# Changing a minibinder against TnpV, residue by residue

The target was the TnpV protein of Enterococcus casseliflavus: MKKQSEENMKEKNLSSDLFNDQVLTEYGIMAAEYLQANNPMTFEMKLMQGELMDYLLKKEAWAIEMEIETFKKLKKEVKEPTTINILESEQHNKNLLSQAKEITQEILLNSLPTRPMNLNQDPFST

The starting design was a 63-residue minibinder: MTRAEIVEEILRILAENTELTEAALRAFRENEDDPDVFDYALEVFVRYAERYLRQRAEREERR

The two are predicted to dock like this:
């Protein structure tokens, strides 16, 4: 269990050696894992061209800003319950944060290039 | 530490990552009049800065 878990963590740490001192966080790692799993050819091309880390850092920064902006929008759109006590207000904010993360995650992953489903790719299809 | 001091520390730690530094500046500047959003942005970027420092320390130990 312990040694297998450590090996699995090393495999999940996809990009620790791909960049010298750069670090990915939750969204950047999520994007890397999704891209590698669903479009491994694009993943490897960006890696070989030395573009993968720059791409992931930009996606990560974009996603973080999206989450914060989504939280801000949700605060305006979702009616806060009349304040009965502090505990209920904190739970409301936690629910909004959870929704902002889910929305941002979906938007982030949908923004990544997908693997062609078959060999006949149509570059002019929308 | 004051909020201003926390922001300056975050920006110093993240300085090598231009994209995240600019994202942090925008988030703090755009939300300075909304304490709930500002404090959330602080929490997010503090967590990122802490992860950055941890991973850098781990690399230095693995020489």
């Amino acid at each position: 269990m312990k040694k297998q878990s450590e090996e699995n963590m090393k495999e999940k740490n996809l990009s620790s050696d791909l960049f010298n001192d750069q670090v990915l966080t939750e969204y950047g790692i999520m994007a890397a894992e999704y891209l590698q799993a669903n479009n491994p050819m694009t993943f490897e091309m960006k890696l070989m061209q030395g573009e993968l880390m720059d791409y992931l850092l930009k996606k990560e920064a974009w996603a973080i800003e999206m989450e914060i902006e989504t939280f801000k929008k949700l605060k305006k759109e979702v009616k806060e319950p009349t304040t009965i006590n502090i505990l209920e207000s904190e739970q409301h904010n936690k629910n909004l944060l959870s929704q902002a993360k889910e929305i941002t995650q979906e938007i982030l992953l949908n923004s990544l290039p997908t693997r062609p489903m078959n060999l006949n790719q149509d570059p002019f299809s929308t | 530490m004051t909020r201003a001091e926390i922001v300056e520390e975050i920006l110093r730690i993240l300085a090598e990552n231009t994209e995240l530094t600019e994202a942090a500046l925008r988030a703090f500047r755009e939300n300075e009049d909304d304490p709930d959003v500002f404090d959330y942005a602080l929490e997010v970027f503090v967590r990122y800065a802490e992860r950055y420092l941890r991973q850098r320390a781990e690399r230095e130990e693995r020489r």

The site on the target was mostly helical, with nonpolar A61, I64, I68, F71 and L97 lying among charged residues such as E60, E65, E67, K72 and K75. A target loop from N20 to T25 completed it. The binder met this surface with its second and third helices.

All the complexes here were computer models, so every contact and binding outcome was predicted rather than measured. Each candidate was made from, and compared with, the best design so far, called the baseline. Below, residues belong to the binder unless marked as the target's.

1. R26K/Q55E changed a helix 2 arginine that formed a salt bridge with target E65 and a helix 3 glutamine that rested against target V23. Predicted binding was essentially unchanged, and the starting design remained the baseline. Lysine kept the bridge and glutamate kept the packing, probably because one preserved the charge and the other the shape.

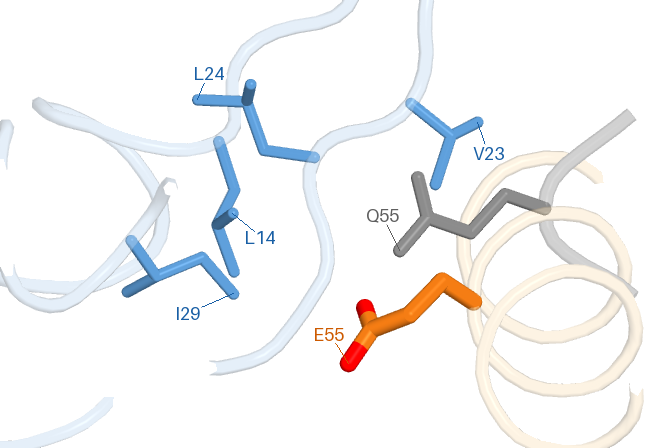
Q55E near target V23, L24 and I29, with the old side chain in gray, the new one in orange and target residues in blue. Only one of the repeated predictions is pictured each time, with dashes for its possible hydrogen bonds; only those that persist from model to model count as bonds in the text.

2. D36N/Y40F altered helix 3, where D36 paired with target K75, and Y40 hydrogen-bonded to target E67 while lying against target I68, F71 and L97. The candidate scored about level with the baseline and was set aside. N36 lost the salt bridge, and F40 kept the packing without the hydrogen bond, suggesting that neither polar link was essential.

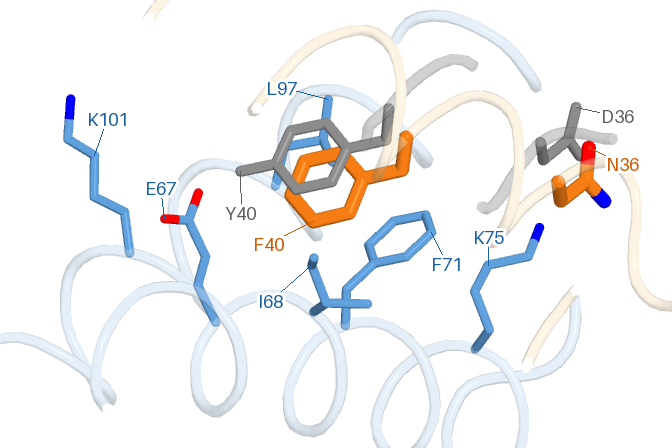
Y40F and D36N beside target E67, I68, F71, K75 and L97.

3. A23L enlarged a helix 2 alanine that sat against target E65. Predicted binding was reduced. Leucine reached target A61 as well, so lost contact did not explain the result; a larger side chain may have fitted poorly where the helices approached closely.

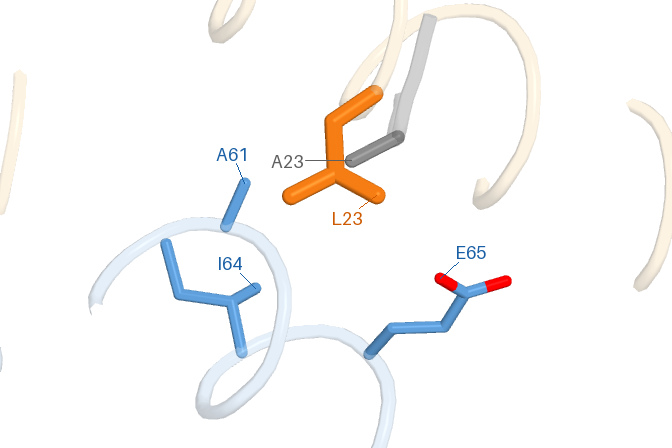
A23L facing target A61, I64 and E65.

4. E30A/Y40F combined the removal of a helix 2 glutamate that only grazed target K72 with removal of the hydroxyl bonded to target E67. The calculation showed no clear preference, and the baseline stood. A30 stayed peripheral, while the F40 ring again covered the same target residues as tyrosine, which apparently sufficed.

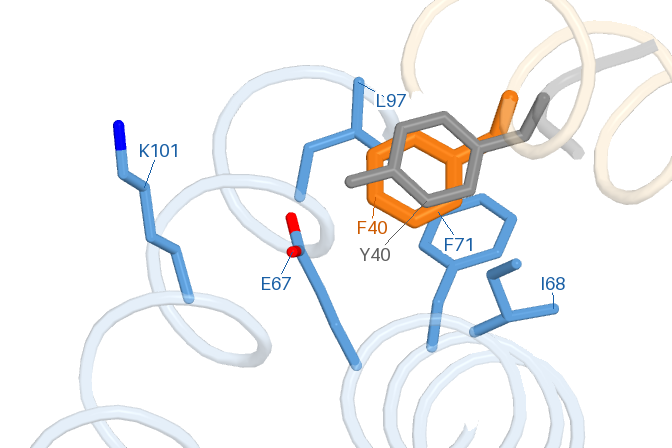
Y40F among target E67, I68, F71 and L97.

5. Y40H put a smaller, more polar ring in place of the tyrosine that touched target E67, I68, F71 and L97. Predicted binding stayed about the same, so the change was not adopted. Histidine reproduced both the packing and the hydrogen bond, a likely reason for the tie.

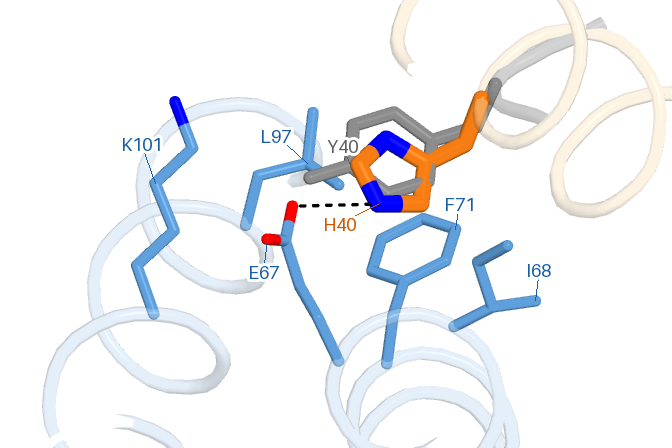
Y40H with target E67, I68, F71 and L97.

6. F45S/Y52E replaced two helix 3 aromatics, F45 against target I64 and Y52 against target V23. This candidate scored far below the baseline, and no reliable bound arrangement emerged. Polar side chains probably made poor partners for those nonpolar residues, although the two effects could not be separated.

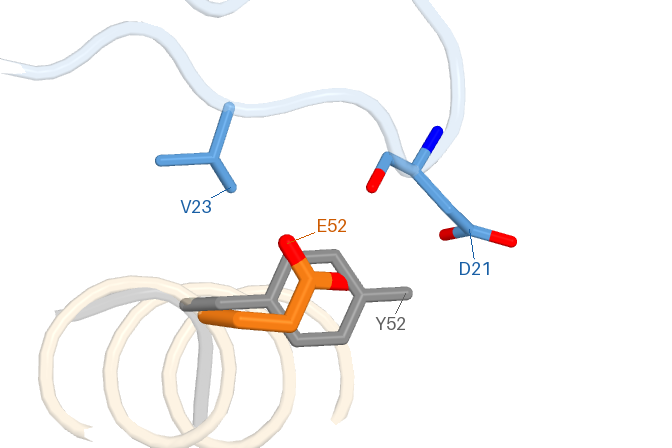
Y52E laid onto the earlier design's pose, near target D21 and V23.

7. E16G/R59Y changed a loop glutamate that skimmed target D21 and Q22, and a helix 3 arginine hydrogen-bonded to the backbone of target N20. The pair was predicted to bind more tightly and became the baseline. G16 only brushed target Q22, and Y59 target S15 and S16, so the contacts offered little explanation. Removing a negative charge near target D21, or letting the loop bend differently, may have helped.

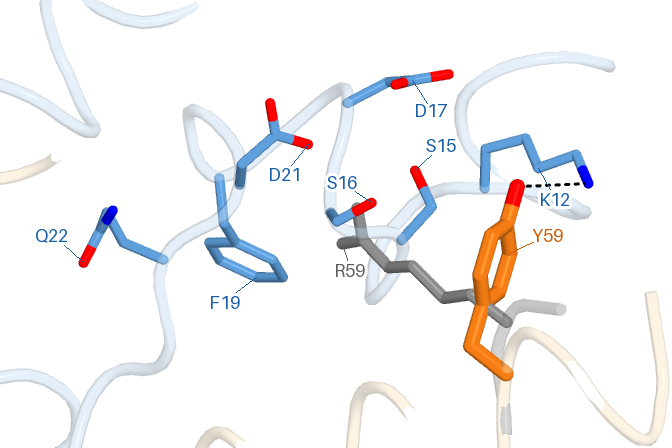
R59Y near target S15, S16, F19 and D21.

8. N17H/L20A changed a loop asparagine in slight contact with target Q22 and L57, and a helix 2 leucine seated on target A61. The calculation strongly disfavored it. H17 had no consistent partner, A20 lay against target E60, A23 met target A61, and D36 stopped packing against target K75. Shortening the leucine may have unsettled helix 2, though the loop change could also have contributed.

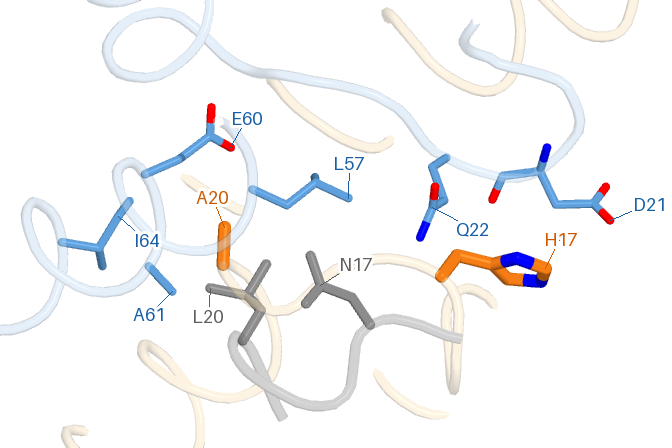
L20A and N17H beside target Q22, L57, E60 and A61.

9. L20S/Q55W replaced the same leucine on target A61 together with the glutamine on target V23. Predicted binding was greatly reduced. W55 touched target S15 and V23, but S20 hardly reached target A61. This second large drop with a small residue at position 20 suggested a need for bulk there, without clearing the tryptophan of a role.

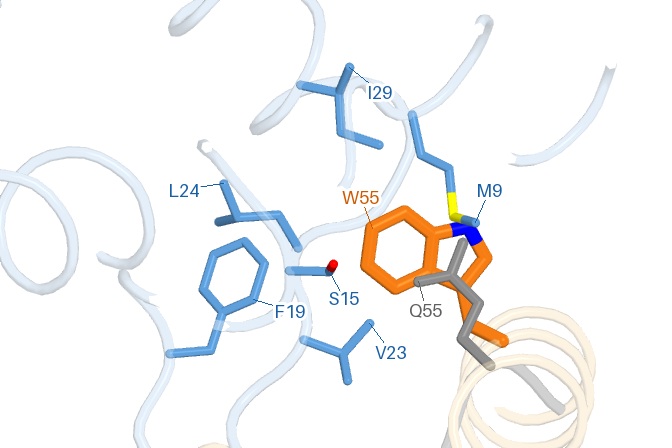
Q55W among target S15, F19, V23 and I29.

10. Y40L/R51K exchanged the tyrosine bonded to target E67 and a helix 3 arginine lying against target T25. It scored much like the baseline, which was retained. L40 kept contact with target I68, F71 and L97, and K51 with target T25, while A41 and F45 came off target I68. Position 40 seemed not to require a ring.

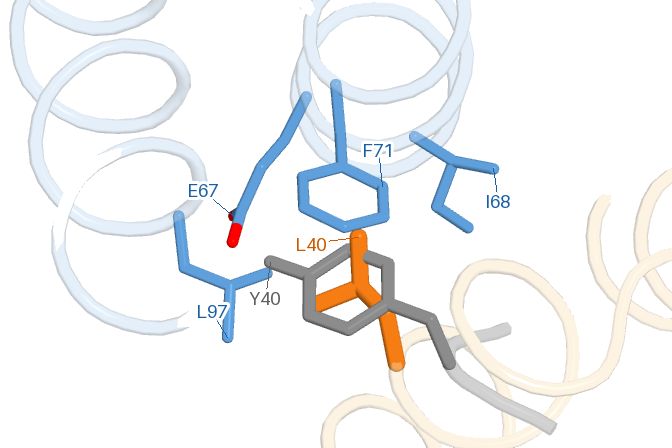
Y40L facing target E67, I68, F71 and L97.

11. L20Y/E30D changed the leucine on target A61 and a glutamate that now sat near the like charge of target E69. The calculation neither favored nor disfavored the pair, and it was not kept. Y20 hydrogen-bonded to target T25 and E60, D30 was clear of target E69, and R56 and Y59 gained target D21 and L18, respectively. A41 and F45 again lost target I68, perhaps offsetting those gains.

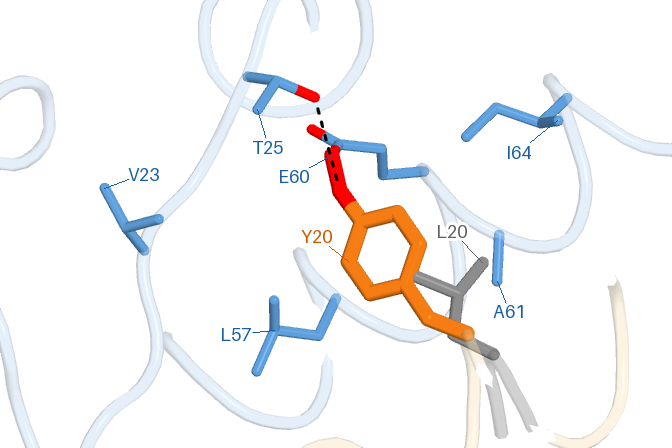
L20Y near target T25, E60 and A61.

12. N17D/R56L changed two lightly engaged residues, N17 by target Q22 and L57, and R56 of helix 3 by target D21. The candidate was predicted to bind more weakly. D17 grazed target L57, L56 found no lasting contact, and A41 lost target I68. Making the binder more negative near acidic target D21 and E60 was a plausible cause.

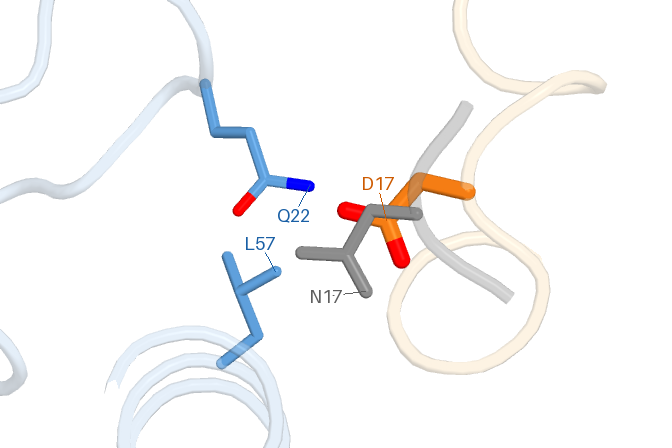
N17D beside target Q22 and L57.

13. R26K/Y40H revisited the arginine bridged to target E65 and the tyrosine bonded to target E67. Predicted binding was improved, and both changes were carried forward. K26 only skimmed target E65, while H40 kept the hydrogen bond and packed against target F71 and L97. Elsewhere, D36 bonded to target N93, V37 met target K75, and V44 met target I64. Both changes had appeared in earlier ties, so the gain may have depended on their combination or on the newer baseline.

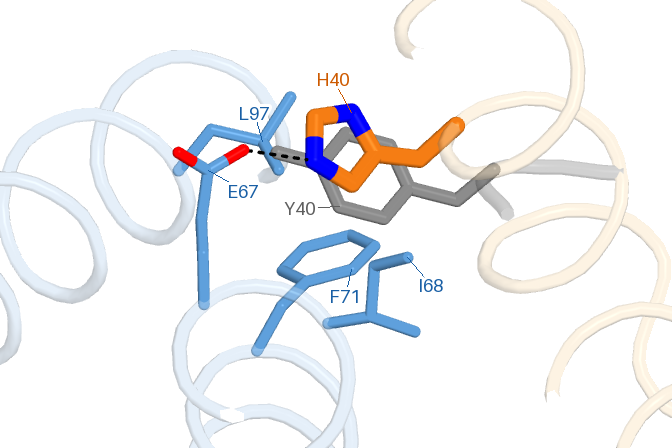
Y40H alongside target E67, I68, F71 and L97.

14. N31Y/Y48A changed a helix 2 asparagine hydrogen-bonded to target K72, and a helix 3 tyrosine that lay on target V23 and T25 and bonded to the former's backbone. It scored above the baseline and replaced it. Y31 packed against target I68 and K72 and bonded to target E69, whereas A48 made little contact. The binder shifted, bringing N17 to target E60 and E19 to target L57 and near acidic target D54, while D36 lost target N93 and V37 lost target F71 and K75. The added ring, the room left at position 48, or both could have been responsible.

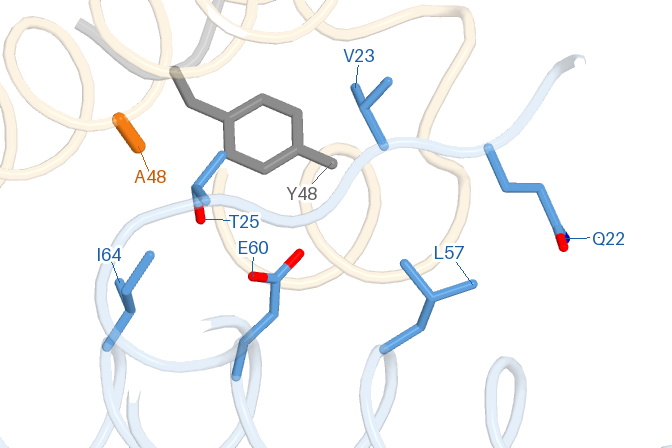
Y48A near target V23, T25, E60 and I64.

15. A48G/Y52E replaced the alanine that grazed target T25 and I64 and the tyrosine covering target V23 and T25. Predicted binding fell sharply, and the binder could not be placed with confidence. Y52E had now featured in two such results, pointing to a role for that ring, though glycine could also have destabilized helix 3.

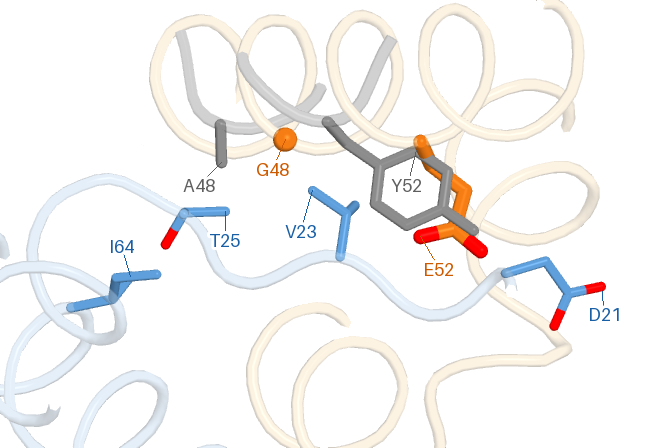
Y52E and A48G laid onto the earlier design's pose, with target D21, V23, T25 and I64.

16. N17F/R56P changed the asparagine now bonded to target E60 and the arginine that held target D21 through a salt bridge and a backbone hydrogen bond. It was heavily disfavored by the calculation, which gave no trustworthy complex. Neither new side chain could supply those bonds, and proline may have disrupted helix 3.

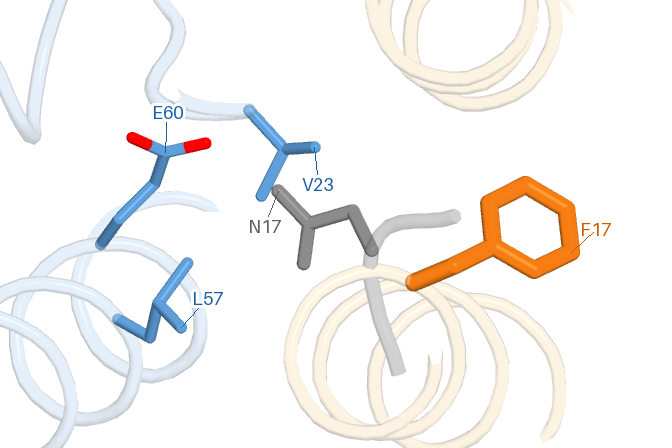
N17F near target V23, L57 and E60.

17. H40S shortened the histidine, which by then packed only against target F71. The calculation favored it, making it the baseline. S40 touched target F71 and L97, V37 regained target F71, and salt bridges formed from E19 to target K58 and from E43 to target K94. The small side chain probably let its neighbors settle against the target.

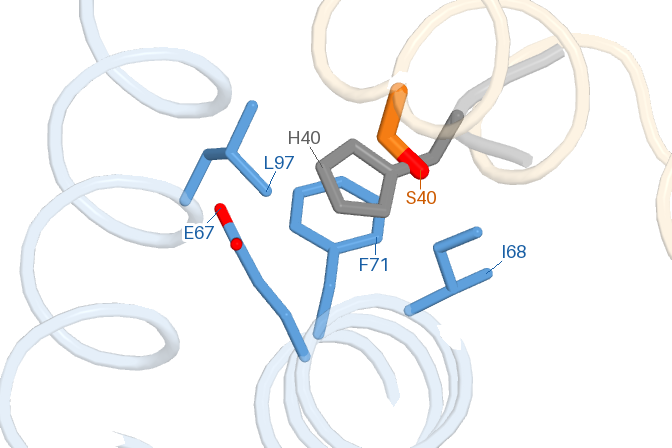
H40S facing target E67, I68, F71 and L97.

Candidate 17 was the best design overall: MTRAEIVEEILRILAGNTELTEAALKAFREYEDDPDVFDSALEVFVRAAERYLRQRAEYEERR

It carried E16G/R26K/N31Y/Y40S/Y48A/R59Y, had a confidently modeled interface, and was predicted to bind far more tightly than the start.

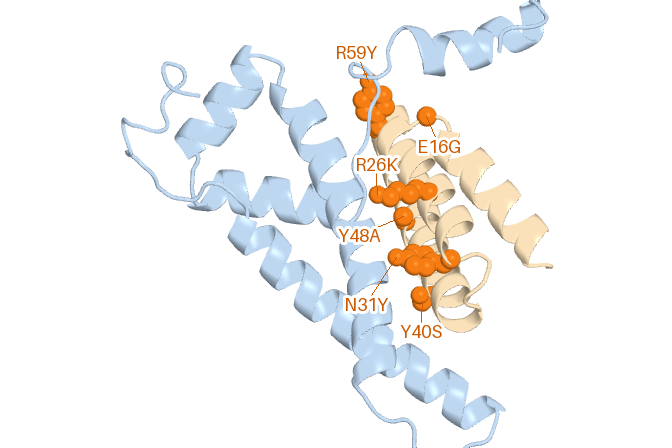
The final complex, with the target in pale blue, the binder in pale orange and side chains that differ from the start as orange spheres.

The predictions favored a nonpolar center, with V37, A41, V44 and F45 covering target I64, I68, F71 and L97. Around it, they favored a bulky residue at position 20, an aromatic at 52 over target V23 and T25, and tyrosine at 31 together with alanine at 48, although all three preferences came from paired changes. Single changes supported alanine over leucine at 23 and, in the final setting, serine over histidine at the otherwise tolerant position 40.

At the edges, the best model matched charges, pairing E19, K26, D36 and E43 with target K58, E65, K75 and K94, respectively, and R47 with target E26 and E67. N17 hydrogen-bonded to target E60, and R56 and Y59 to target D21. The calculation disfavored candidates that shrank position 20, made 45 and 52 small or acidic, replaced N17 and R56 together, or put glycine or proline into helix 3.